# Fitting a helical minibinder to ribosomal protein uS19

On the small ribosomal subunit protein uS19, our site mixes nonpolar side chains with amides, charges and exposed backbone, mostly in strands and loops. An 89-residue minibinder must cover the greasy parts without stranding polar groups away from water. Every structure and binding effect here is computed, not measured.

Target: MSRSVWKGPFVDAYVLKKAAAVRESGRNEVIKIWSRRSTILPQFVGLTFGVYNGQKHIPVNVTEDMIGQKFGEYSPTRTYYGHAADKKAKRK

Starting binder: MDEEIRRLLKEAIEVIERALRGEKDLKREAMKIYNVLTDNFDEKEYPEAYMLLMLFAAYITTLAQPPKDEERIKEKLREVKEEIEEYLQ

Co-folded model of the target and the binder:
Amino acid sequence: MSRSVWKGPFVDAYVLKKAAAVRESGRNEVIKIWSRRSTILPQFVGLTFGVYNGQKHIPVNVTEDMIGQKFGEYSPTRTYYGHAADKKAKRK
Amino acid sequence: MDEEIRRLLKEAIEVIERALRGEKDLKREAMKIYNVLTDNFDEKEYPEAYMLLMLFAAYITTLAQPPKDEERIKEKLREVKEEIEEYLQ
Repeated sequence: MSRSVWKGPFVDAYVLKKAAAVRESGRNEVIKIWSRRSTILPQFVGLTFGVYNGQKHIPVNVTEDMIGQKFGEYSPTRTYYGHAADKKAKRK
Repeated sequence: MDEEIRRLLKEAIEVIERALRGEKDLKREAMKIYNVLTDNFDEKEYPEAYMLLMLFAAYITTLAQPPKDEERIKEKLREVKEEIEEYLQ
């Protein structure tokens, strides 16, 4: 049953356009997005995105297990991995 | 080309070869290579190396939690390796 007010998962329009263009080209390209809030859709599976975290684009290849989650979940905003952990004296 | 870029690309090839041989848990090494790139070079300076190393890191990261399509990711890594080798020529 269709509901005209059902919004479904949010995806910024430019993300859809870029993903479609890359898929049509068949080229192995990185899709740069800043839309951390966009939902990962089934048609994005197999594509590679660069998801901005406030500092740089984090490389993310979309798999089936990621569908329904937000791109931002795969692009942490902290430089957590770029610094030694203050709580642990581990070396990289 | 800058010697550091050449070094990063050669390291990525080695990591890809290890992944294709079945080595697991290469995500941190791949992200280290990418982070060195982004810490030291502007993308406009080396746009092709940026693209290749982003693809490399994304595919290695995916193999760390392998999807059912693991062989497709390995094929993409072979393609990236070949493109890196051509770029280094």

Each design alters the parent, the best binder so far.

## N35R/D39E/T62H

Problem: Binder Asn35 hydrogen-bonds to target Lys56, which Asp39 grazes, while Thr62 brushes target Asn61 and Thr63. What do larger side chains do here?

Solution: Predicted binding is much worse, with no reliable pose. Arg35 may repel target Lys56, but the three changes cannot be separated.

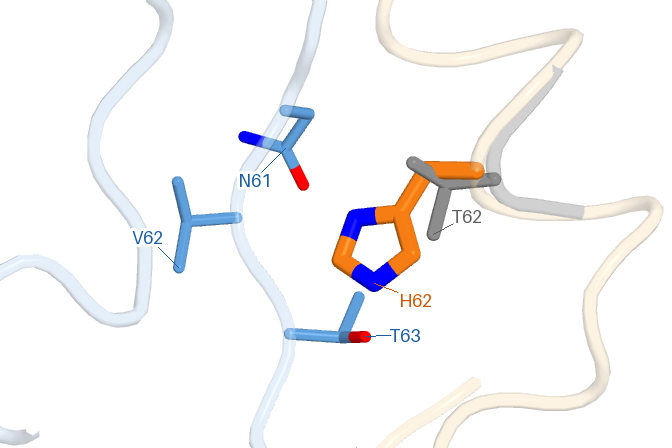
T62H overlaid on the parent's pose near target Asn61, Val62 and Thr63, with the old side chain gray, the new orange and target residues blue. Throughout, dashed lines are the polar contacts of just the one model drawn; the discussion ignores those that don't recur across predictions.

## Y59K

Problem: Tyr59, on binder helix 3, hydrogen-bonds to target Asn28 and rests against Asn61. Can lysine take its place?

Solution: This design is predicted to bind far worse and finds no dependable placement. A partly buried charge may be costly here.

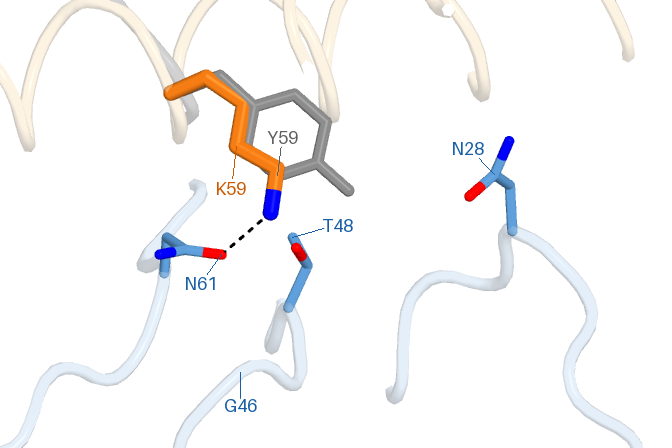
Y59K near target Asn28, Gly46, Thr48 and Asn61.

## Y59Q

Problem: How does neutral glutamine fare between the same target asparagines?

Solution: Again the pose is uncertain and predicted binding much worse. Charge alone cannot explain both results, so long, flexible polar groups may fit poorly.

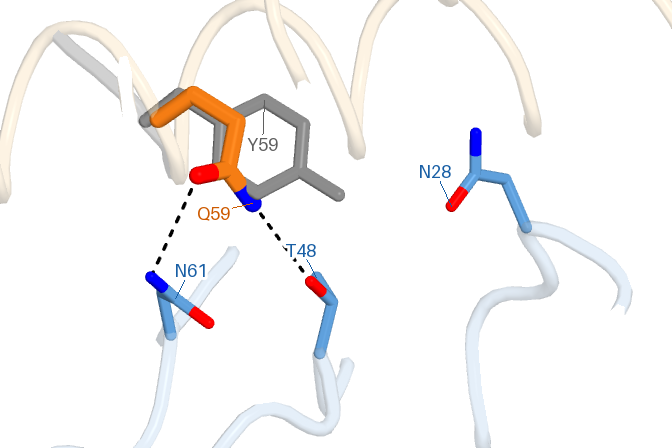
Y59Q near target Asn28, Thr48 and Asn61.

## K32R/M51R/D69I

Problem: Binder Lys32 and Asp69 have no stable target partners, and Met51 only skims target Asn28 and Val30. What happens when all three change?

Solution: The design is predicted to bind far better and becomes the parent. Arg51 hydrogen-bonds to target Asn28's backbone, Ile69 lies against target Glu64, and Arg32 stays unengaged. Binder Thr62 and Gln65 also settle onto target Asn61 and Thr63, respectively. Removing an acid near Glu64 may help, though no change is isolated.

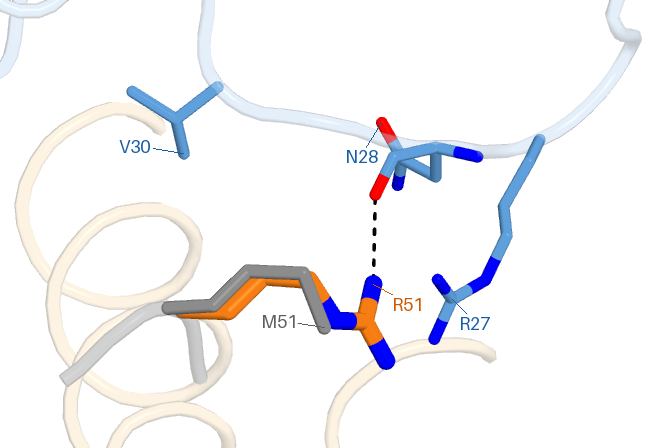
M51R near target Arg27, Asn28 and Val30.

## I73M

Problem: Ile73, on binder helix 4, lightly touches target Asn61 and Thr63. What does methionine's longer reach do?

Solution: The model expects worse binding. Met73 meets target Asn61, but binder Thr62 loses that residue and Gln65 loses its packing on target Thr63. Despite gains elsewhere, methionine seems to displace useful neighbors.

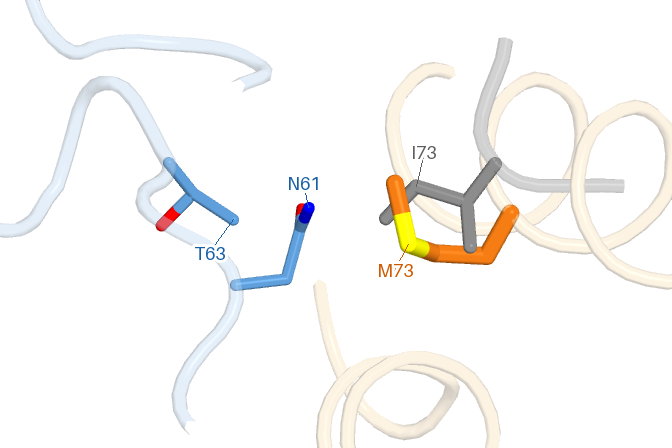
I73M near target Asn61 and Thr63.

## R51H/A58F/I69M

Problem: Binder Arg51 bonds to target Asn28's backbone, Ala58 sits against target Pro59, Val60 and Asn61, and Ile69 touches target Glu64. How does this trio of changes fare?

Solution: Predicted binding is far worse, and the binder relocates. Phe58 lands around target Pro9, Pro42 and Ile67, His51 grazes target Lys7, and Met69 has no steady partner. The ring may not fit alanine's space.

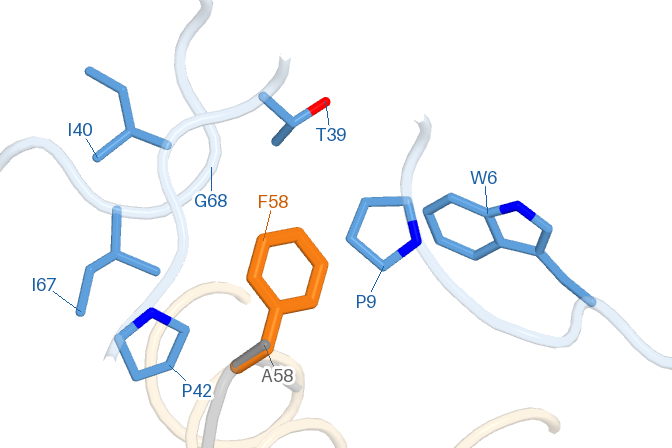
A58F with the designs superimposed, near target Trp6, Pro9, Pro42 and Ile67.

## A58R

Problem: Binder Ala58 faces the target's Pro59–Asn61 strand. Does flexible arginine suit that spot?

Solution: It is predicted to bind much worse, without a convincing pose. A long, charged side chain probably cannot fit where a methyl group sat.

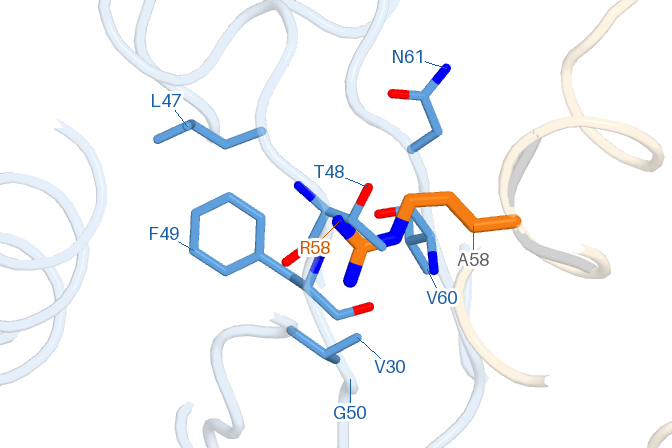
A58R overlaid on the parent's pose near target Thr48, Val60 and Asn61.

## D39L/A58L/K76H

Problem: Binder Asp39 skims target Lys56, Ala58 meets the strand, and Lys76 hydrogen-bonds to target Gly46's backbone. What about two leucines and a histidine?

Solution: The model gives much worse binding in a different pose. Leu58 contacts target Pro42 and Ile67, His76 meets Glu64, and Leu39 brushes Arg3. Bulk at position 58 is again a suspect, though not the only one.

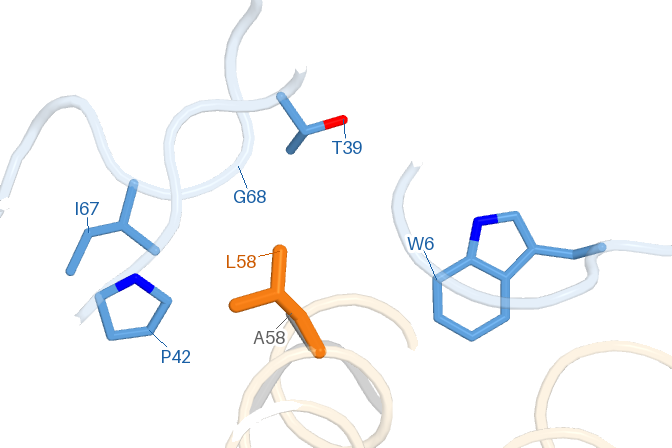
A58L with the designs superimposed, near target Trp6, Thr39, Pro42 and Ile67.

## L55Y

Problem: Leu55, on binder helix 3, nestles against target Asn28, Val30 and Thr48. How does tyrosine compare?

Solution: Binding is predicted to be far worse. Tyr55 hydrogen-bonds to the target's Asn28–Val30 backbone, but binder Arg51 loses its bond there, while Met31 and Met54 leave target Pro59 and His57, respectively. The ring may wedge the surfaces apart.

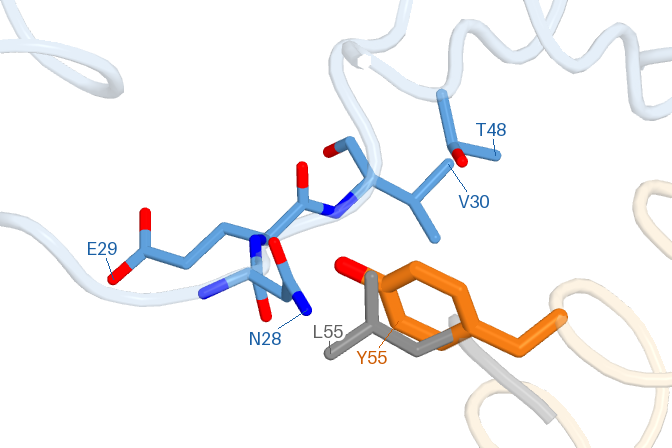
L55Y near target Asn28, Glu29, Val30 and Thr48.

## E48S/A57D/A58P

Problem: On binder helix 3, Glu48 has no lasting target contact, while Ala57 and Ala58 both touch target Pro59. What follows from changing all three?

Solution: No reliable pose emerges, and predicted binding is much worse. Asp57 would press a charge against a nonpolar ring and Pro58 could distort the helix, so either might be responsible.

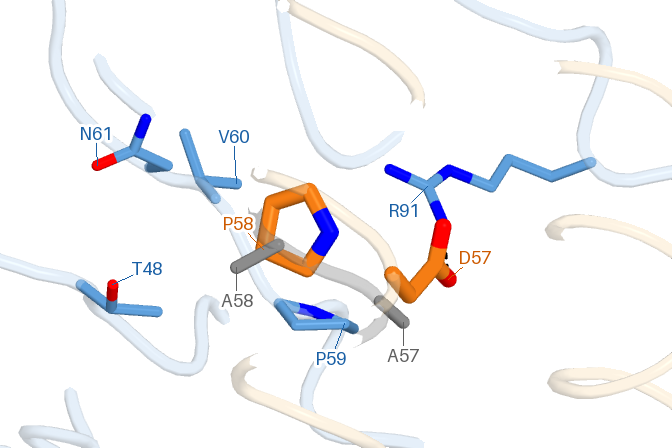
A57D and A58P near target Pro59, Val60 and Asn61.

## M54Y

Problem: Binder Met54 lies against target Val30 and His57. Does an aromatic ring suit them?

Solution: The prediction is for far worse binding. Tyr54 keeps both partners, reaches target Pro59 and hydrogen-bonds to His57's backbone, while binder Thr38 loses its packing on target Lys56. These contacts do not explain so large a drop.

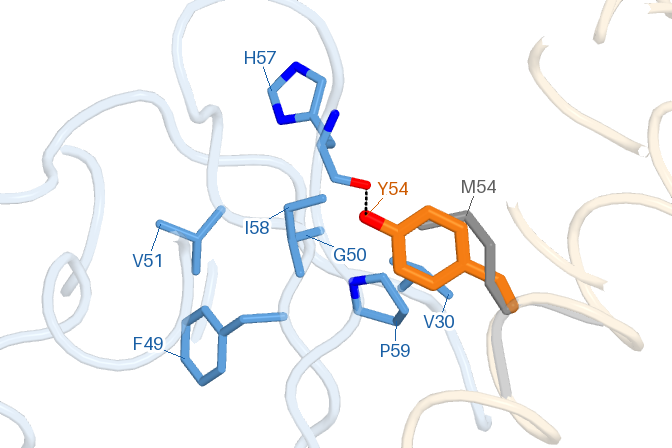
M54Y with the designs superimposed, near target Val30, His57 and Pro59.

## T38F/Q65Y/I69Y

Problem: Binder Thr38 and Gln65 hydrogen-bond to target Lys56 and Thr63, respectively, and Ile69 rests on target Glu64. What do three aromatics bring?

Solution: Together they are predicted to bind worse. Tyr69 hydrogen-bonds to target Glu64 and Asp65, but Phe38 only leans on Lys56, Tyr65 disengages, and binder Thr62 releases target Asn61. The lost hydrogen bonds may outweigh the new ones.

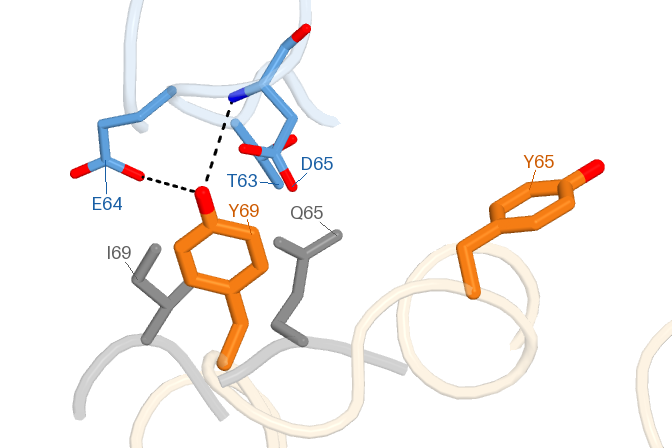
I69Y and Q65Y near target Thr63, Glu64 and Asp65.

## Y59A

Problem: Binder Tyr59 began in contact with target Asn28 and Asn61. What if only a methyl group remains?

Solution: This design is predicted to bind better and becomes the parent. Ala59 hardly reaches target Asn61, but binder Lys76 now hydrogen-bonds to target Thr48 and Asn61, and Met54 meets target Pro59. Alanine probably leaves room for Lys76 that lysine or glutamine would not, although those were tried on an earlier parent.

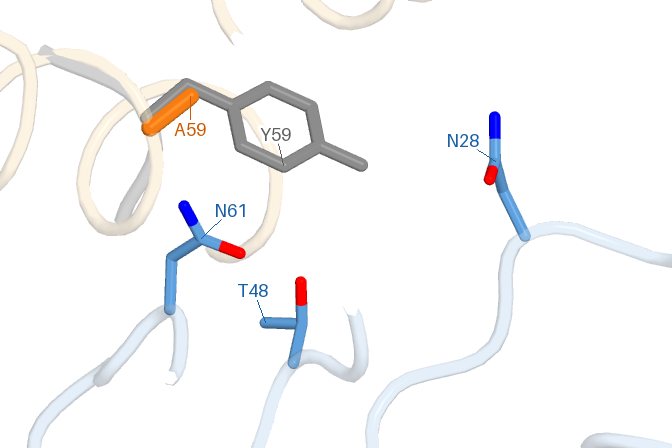
Y59A near target Asn28, Thr48 and Asn61.

## A58D

Problem: Binder Ala58 still lies against target Pro59, Val60 and Asn61. How does a short acid fare?

Solution: Predicted binding is far worse, with no trustworthy pose. Even aspartate may be too large, and burying its charge is likely costly.

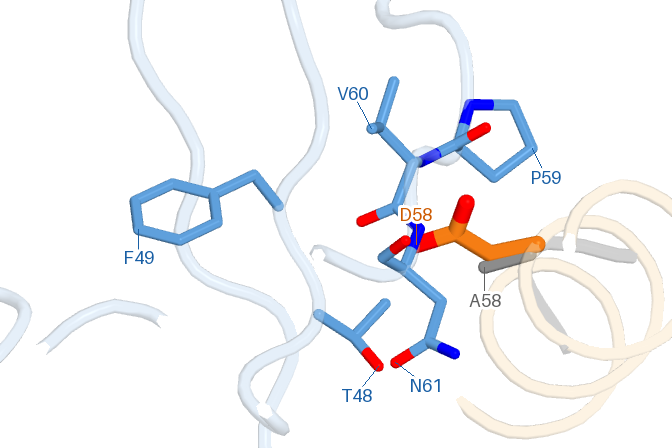
A58D overlaid on the parent's pose near target Thr48, Pro59, Val60 and Asn61.

## D39N/L55A/E83R

Problem: Binder Asp39 and Glu83 graze target Lys56 and Asn28, respectively, and Leu55 covers target Val30 and Thr48. What if both acids go and the leucine shrinks?

Solution: The design is expected to bind much worse and has no settled placement. Ala55 may leave a gap, though the added positive charge could also matter.

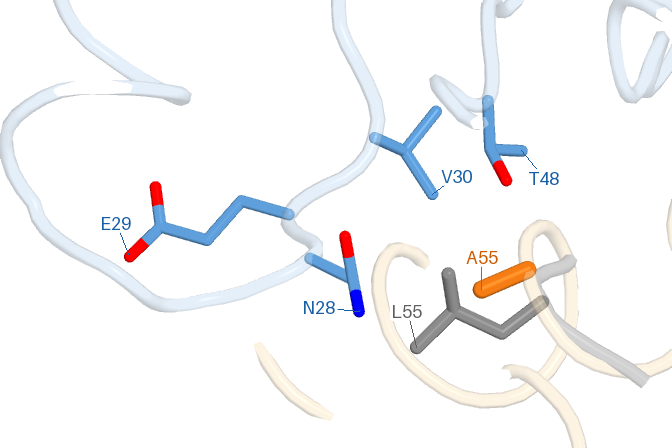
L55A near target Asn28, Glu29, Val30 and Thr48.

## K76G

Problem: Lys76, on binder helix 4, hydrogen-bonds to target Thr48, Asn61 and Gly46's backbone. What does glycine do here?

Solution: Much worse binding is predicted. Gly76 has no steady target contact, so the missing bonds are a likely cause, and glycine may also loosen the helix.

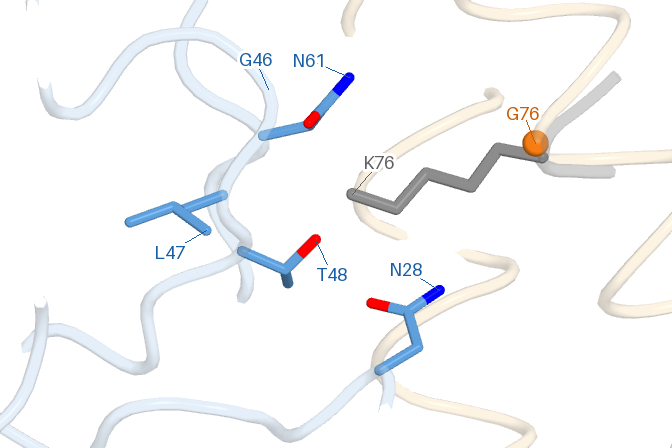
K76G near target Asn28, Gly46, Thr48 and Asn61.

## What uS19 wants from a binder

The best design carries K32R/M51R/Y59A/D69I and is predicted to bind far better than the starting binder.

Its sequence: MDEEIRRLLKEAIEVIERALRGEKDLKREAMRIYNVLTDNFDEKEYPEAYRLLMLFAAAITTLAQPPKIEERIKEKLREVKEEIEEYLQ

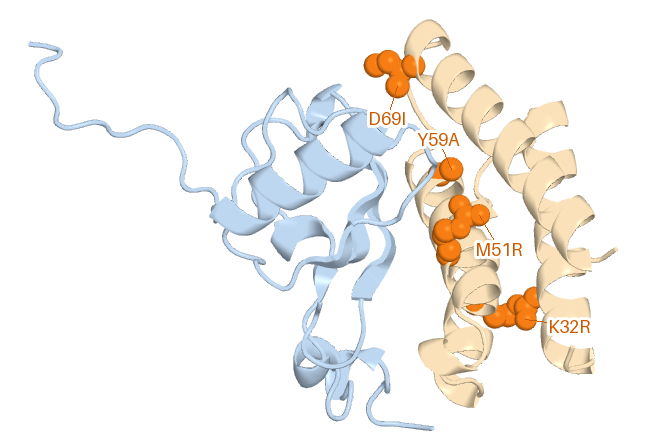
The whole complex, with the target pale blue, the binder pale orange and side chains that differ from the start as orange spheres.

The predictions favor a close-fitting nonpolar center. Binder Met31, Tyr34, Met54, Ala57 and Ala58 gather around target Pro59, and Leu55 covers target Val30 and Thr48. Positions 58 and 59 do best as alanine, and 54 and 55 with mid-sized nonpolar side chains.

Around that center, the predictions favor polar partners. Binder Lys76 reaches target Gly46, Thr48 and Asn61, with Thr62 also bonding to Asn61. Binder Arg51 and Glu79 engage target Asn28, Asn35 and Thr38 hold target Lys56, and Glu43 pairs with target Lys32. Target Glu64 takes a salt bridge from binder Arg72 and packing from Ile69.

They disfavor bulk or charge at binder position 58, long polar side chains at 59, tyrosine at 54 or 55, methionine at 73 and removal of Lys76. Extra contacts from one side chain do not, by themselves, improve predicted binding.